# Comparing nanobody mutants against a Bacillaceae group-specific protein

The target is a group-specific protein from Bacillaceae, or possibly one domain of it: MKIYVFTITNGITGVVNGVVFVEHEWEVTCRLADYYSSTEDELIADGGLTYREIDNLEQLRDLSNNTDVIAFM

The starting nanobody is: QWQLVESGGGLVQAGGSLRLSCTASGFPTRKVDMGWYRQTAGNEREWVAFIDDDGDLSYADSVKGRFTISRDNAKNTVYLQMNSLKPEDTAVYYCAAKDYVIRGQIHTFYIYWGQGTPVTVSS

The site includes the target's helical residues Glu25, Trp26, Thr29, Glu40 and Ile44, loop residue His24, and a strand spanning Leu49 to Arg52. Numbering runs sequentially along each chain rather than following an antibody scheme. All structures and binding effects are computed, not measured, and may be mistaken.

## Tyrosine 100 to valine, glutamine 105 to glycine

In the binder's CDR3, Tyr100 rests against target Glu25 and hydrogen-bonds to the Trp26 backbone, while Gln105 grazes target Tyr51 and Arg52. At first pass, the pair seems to help predicted binding greatly, and both mutations are kept. Val100 retains only the Glu25 contact. Glycine may let the loop bend more easily, though the contacts do not explain the gain.

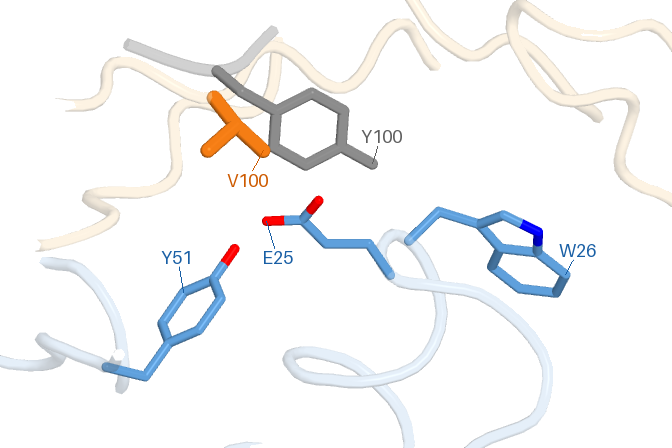
Tyrosine 100 to valine, with the old side chain gray, the new one orange, and target Glu25, Trp26 and Tyr51 blue. Here and below, any dashes link polar atoms that lie close in one sampled model; the text follows the consensus of the predictions, so the two can differ.

## Phenylalanine 50 to leucine

Phe50 in CDR2 lies against target Trp26. When leucine is modeled, the complex is strongly destabilized relative to the best design so far. No reliable pose emerges; leucine may be a poor substitute for a flat ring beside tryptophan.

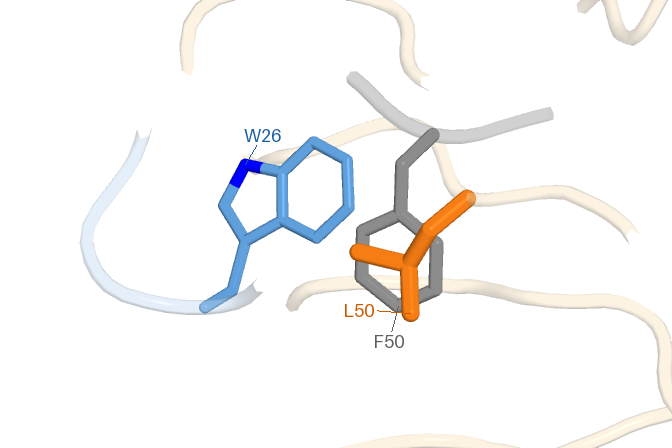
Phenylalanine 50 to leucine, beside target Trp26.

## Aspartate 56 to glutamate, threonine 108 to histidine

Asp56 in CDR2 brushes target His24, and Thr108 in CDR3 skims target Leu49 and Thr50. Predicted affinity after these mutations is sharply reduced. The mutant's placement is uncertain, leaving the cause unclear.

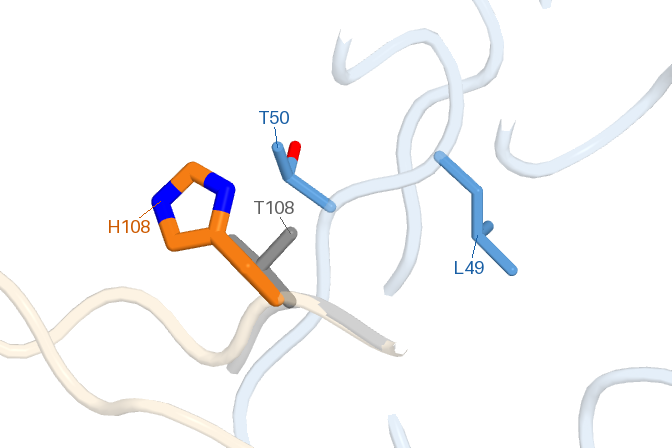
Threonine 108 to histidine, near target Leu49 and Thr50.

## Serine 58 to isoleucine, histidine 107 to leucine

Ser58 in CDR2 hydrogen-bonds to target His24 and touches Trp26. His107 in CDR3 hydrogen-bonds to target Glu25 and lies against Tyr51, pairing with its backbone. A quick prediction suggests these mutations hurt binding badly. The nanobody docks differently, with Ile58 disengaged and Leu107 bonded to the backbone of target Val19. The lost polar contacts may have set its orientation.

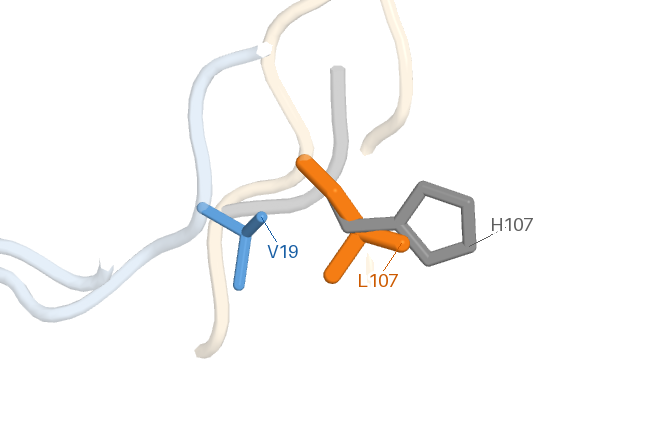
Histidine 107 to leucine near target Val19, with the earlier binder overlaid on the mutant's pose.

## Histidine 107 to serine

Here binder His107, which bridges target Glu25 and Tyr51, changes alone. The modeled complex is greatly destabilized. Ser107 preserves the Tyr51 contacts but loses the Glu25 hydrogen bond, suggesting that histidine's reach toward that carboxylate matters.

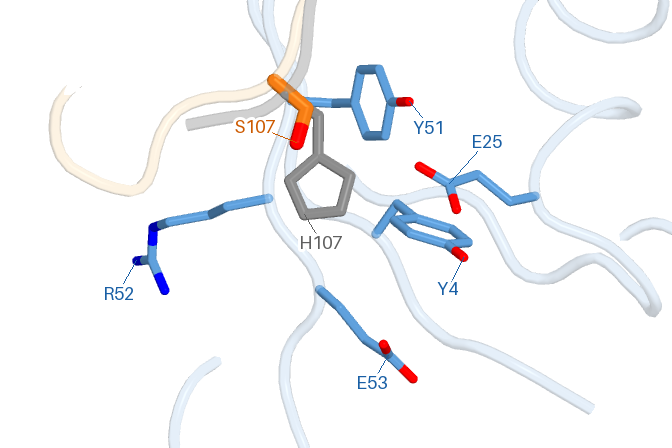
Histidine 107 to serine, near target Glu25 and Tyr51.

## Lysine 31 to glutamate, tyrosine 110 to threonine

Lys31 in CDR1 has no lasting partner, and Tyr110 in CDR3 just reaches target Ile44. Computed affinity improves, and both mutations carry forward. Neither adds a contact, and binder Ser58 loses its bond to target His24, so the interface offers no clear explanation.

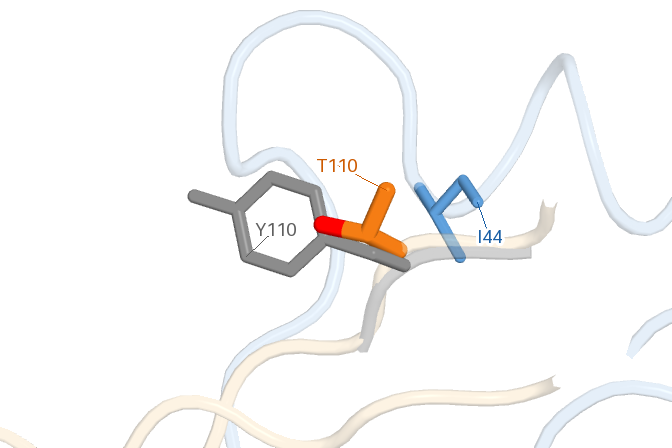
Tyrosine 110 to threonine, near target Ile44.

## Valine 100 to threonine, histidine 107 to tryptophan

Binder Val100 and His107 both meet target Glu25, and the histidine also holds target Tyr51. On a first look, the pair seems to hurt predicted binding severely. No dependable pose results. Tryptophan may be too bulky, but its effect cannot be separated from threonine's.

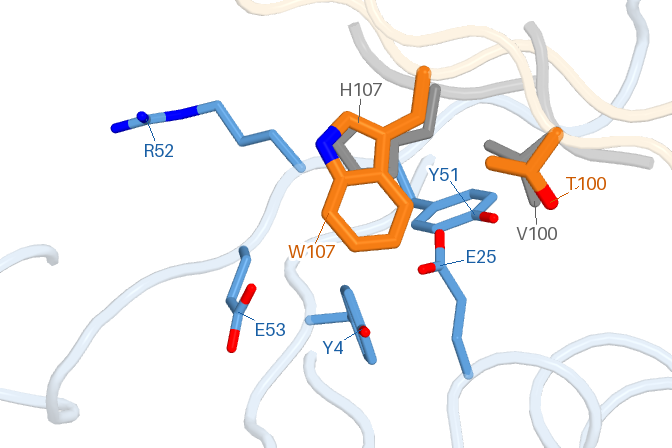
Valine 100 to threonine and histidine 107 to tryptophan, overlaid on the earlier pose near target Glu25 and Tyr51.

## Phenylalanine 109 to valine

Phe109 in CDR3 sits among target Glu25, Trp26, Val28, Thr29 and Tyr51. When valine is modeled, the complex is stabilized, making this the best design so far. Val109 touches only Thr29 and Tyr51 on the target. A compact hydrophobic side chain may fit with less strain, even though it contacts less.

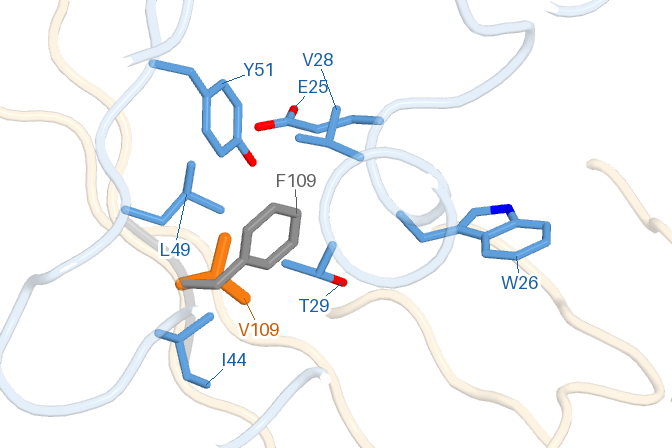
Phenylalanine 109 to valine, among target Glu25, Trp26, Thr29 and Tyr51.

## Aspartate 56 to glutamate

Binder Asp56, at the fringe of target His24, now changes alone. Expected affinity is essentially unchanged, so aspartate stays. The longer Glu56 settles against His24, while binder Trp47 leaves target Cys30. This points to His108 as the likelier problem in the earlier pair, although the background differs.

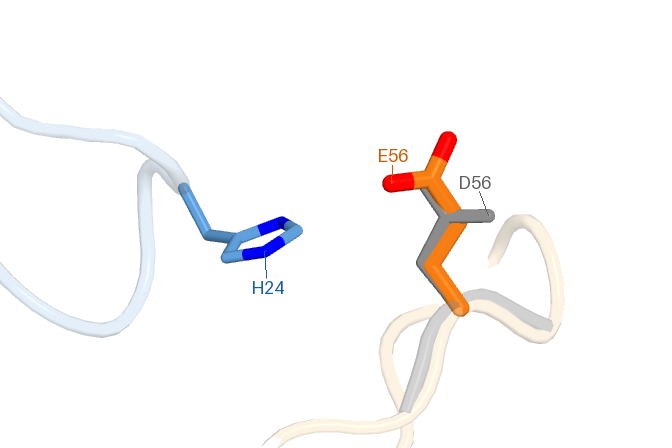
Aspartate 56 to glutamate, beside target His24.

## Phenylalanine 50 to tyrosine, lysine 98 to threonine

Binder Phe50 and CDR3's Lys98 both press against target Trp26. The lysine also forms a salt bridge with target Glu40 and hydrogen-bonds to Thr29 and the Trp26 backbone. A quick prediction has the pair hurting binding heavily. Tyr50 keeps its contact, but Thr98 disengages and binder Tyr37 loses its bond to target Glu40. Losing lysine's polar network is a plausible cause, though it is not isolated.

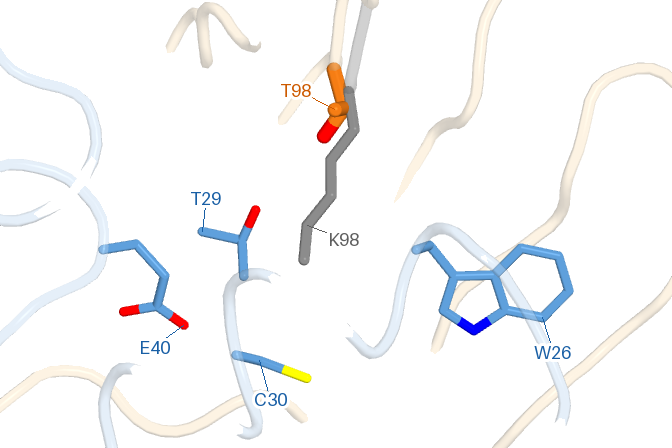
Lysine 98 to threonine, near target Trp26, Thr29 and Glu40.

## Aspartate 52 to histidine, histidine 107 to threonine

Asp52 in CDR2 grazes target His24 and Trp26, while binder His107 links target Glu25 and Tyr51. With both mutations modeled, the complex is much less stable. The pose shifts, leaving His52 without a partner and Thr107 paired with the backbone of target Phe21. The missing Glu25 bond may again contribute.

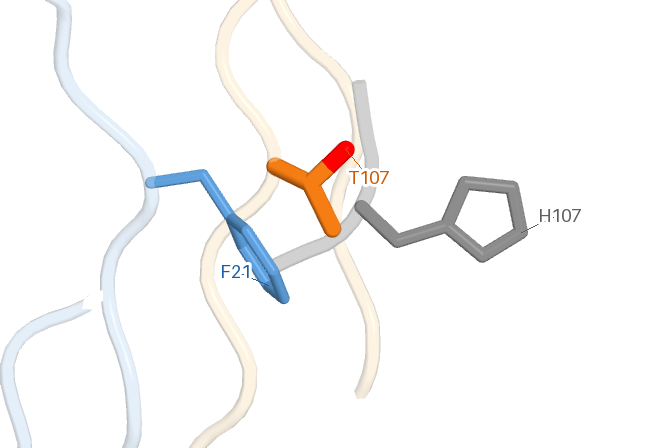
Histidine 107 to threonine near target Phe21, with the earlier binder overlaid on the mutant's pose.

## Isoleucine 106 to tyrosine

Ile106 in CDR3 lies across target Thr50 and Arg52. Predicted affinity with tyrosine is reduced. Only the Arg52 contact survives, suggesting that a branched aliphatic side chain fits this strand better than a long ring.

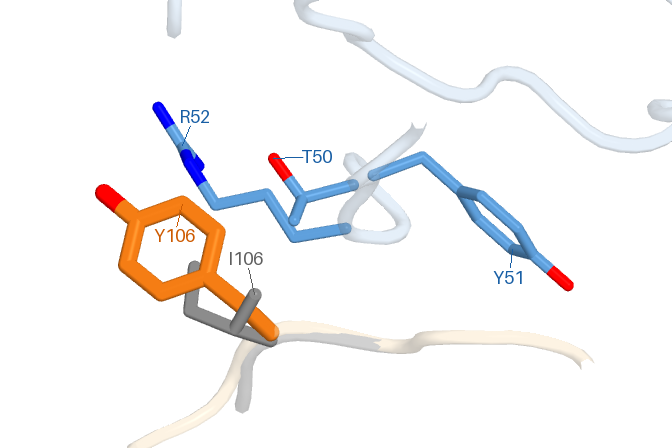
Isoleucine 106 to tyrosine, beside target Thr50, Tyr51 and Arg52.

## Aspartate 56 to glutamine, valine 100 to tyrosine

Binder Asp56 brushes target His24, and binder Val100 rests on target Glu25. At first pass, the pair seems neutral for predicted binding and is not kept. Gln56 hydrogen-bonds to target His24 and Tyr100 to the target's Trp26 backbone, but binder Val109 loses target Thr29 and Tyr51. These changes may cancel.

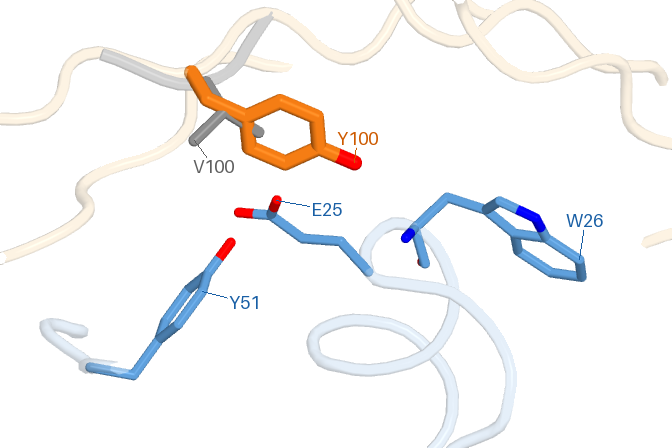
Valine 100 to tyrosine, near target Glu25, Trp26 and Tyr51.

## Aspartate 52 to leucine, histidine 107 to isoleucine

Binder Asp52 borders target His24 and Trp26, and binder His107 engages target Glu25 and Tyr51. Modeling these mutations strongly destabilizes the complex. In a different pose, Leu52 has no steady partner and Ile107 pairs with the backbone of target Phe21. Isoleucine's inability to hydrogen-bond through its side chain may play a part.

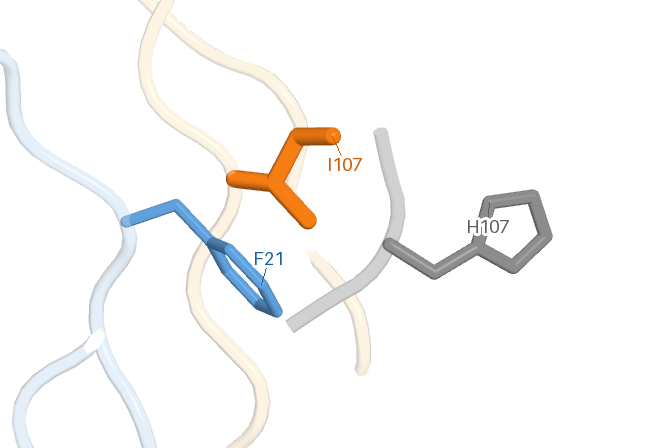
Histidine 107 to isoleucine near target Phe21, with the earlier binder overlaid on the mutant's pose.

## Valine 100 to tyrosine

Binder Val100, against target Glu25, now changes alone. Computed affinity is about the same, and valine stays. Tyr100 regains its bond to the target's Trp26 backbone, while binder Val109 trades target Thr29 and Tyr51 for Ile44. Gly105 may therefore explain the first mutant's gain, although neighboring residues have since changed.

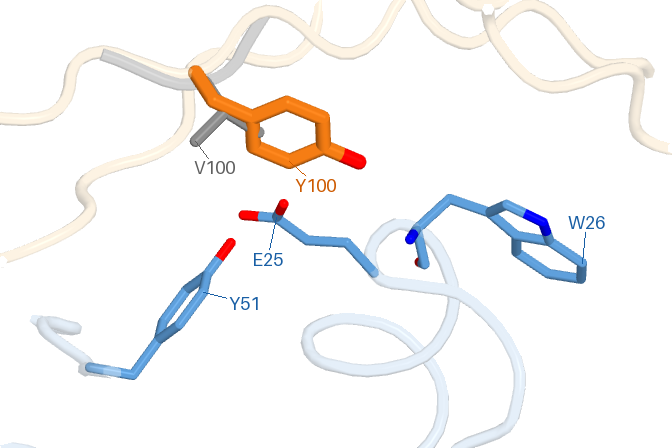
Valine 100 to tyrosine, beside target Glu25, Trp26 and Tyr51.

## Aspartate 56 to threonine, lysine 98 to arginine

Binder Asp56 skims target His24, while binder Lys98 ties together target Trp26, Thr29 and Glu40. A first look suggests a large loss of predicted binding. Thr56 disengages, and Arg98, still against target Trp26, bonds to Glu25 and Tyr51 instead. Positive charge alone is probably insufficient without lysine's geometry.

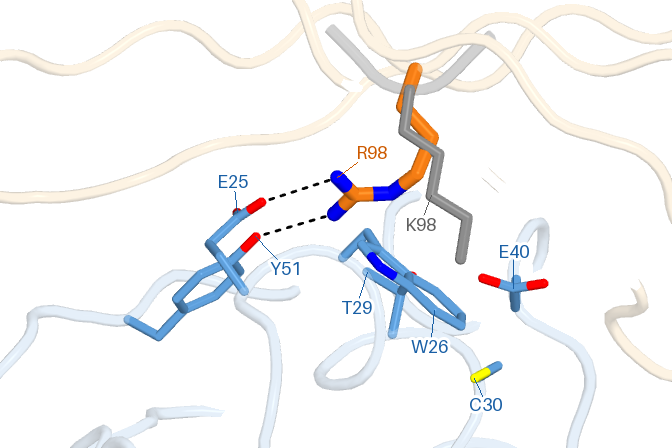
Lysine 98 to arginine, among target Glu25, Trp26, Glu40 and Tyr51.

## Glutamate 31 to aspartate, aspartate 33 to phenylalanine

In CDR1, Glu31 has no steady partner and Asp33 touches target Trp26. When the pair is modeled, stability is essentially unaffected, and neither mutation is kept. Phe33 reaches target Glu25 as well as Trp26, perhaps offset by binder Trp47 leaving target Cys30.

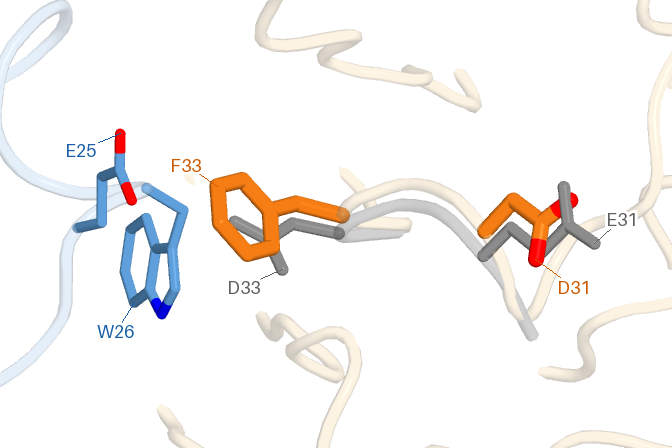
Glutamate 31 to aspartate and aspartate 33 to phenylalanine, near target Glu25 and Trp26.

## The resulting design and the target's preferences

The best design overall is predicted to bind far better than the start. It combines lysine 31 to glutamate, tyrosine 100 to valine, glutamine 105 to glycine, phenylalanine 109 to valine and tyrosine 110 to threonine.

Its sequence is: QWQLVESGGGLVQAGGSLRLSCTASGFPTREVDMGWYRQTAGNEREWVAFIDDDGDLSYADSVKGRFTISRDNAKNTVYLQMNSLKPEDTAVYYCAAKDVVIRGGIHTVTIYWGQGTPVTVSS

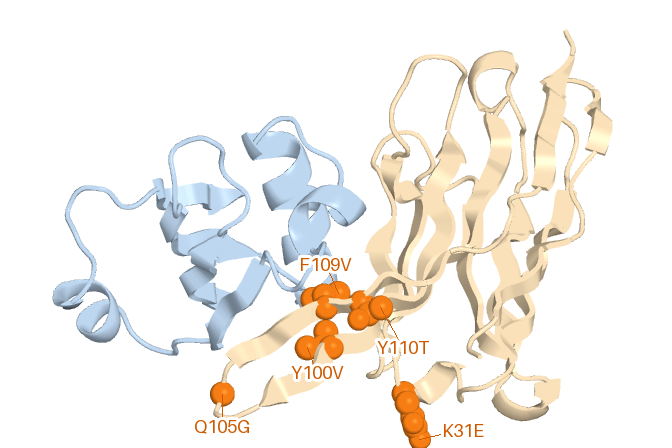
The final complex, with the target pale blue, the binder pale orange and the mutated side chains as orange spheres.

The predictions favor Lys98 on the binder, reaching target Trp26, Thr29 and Glu40, and His107, bridging target Glu25 and Tyr51. They also favor aromatic Phe50, which joins binder Asp33, Trp47 and Ser58 around target Trp26. Framework Tyr37 and Trp113 hydrogen-bond to target Glu40 and Asp41, and binder Ile111 covers target Ile44, though these positions are untested.

In CDR3, the models prefer branched hydrophobic residues at 106 and 109, probably glycine at 105, and threonine over histidine at 108. Glu31 and Thr110 are supported only as a pair, and added contacts at binder positions 33, 56 and 100 bring no clear predicted gain. The predictions argue against replacing Lys98 or His107, removing the ring at 50, or placing bulky aromatics at 106 or 109.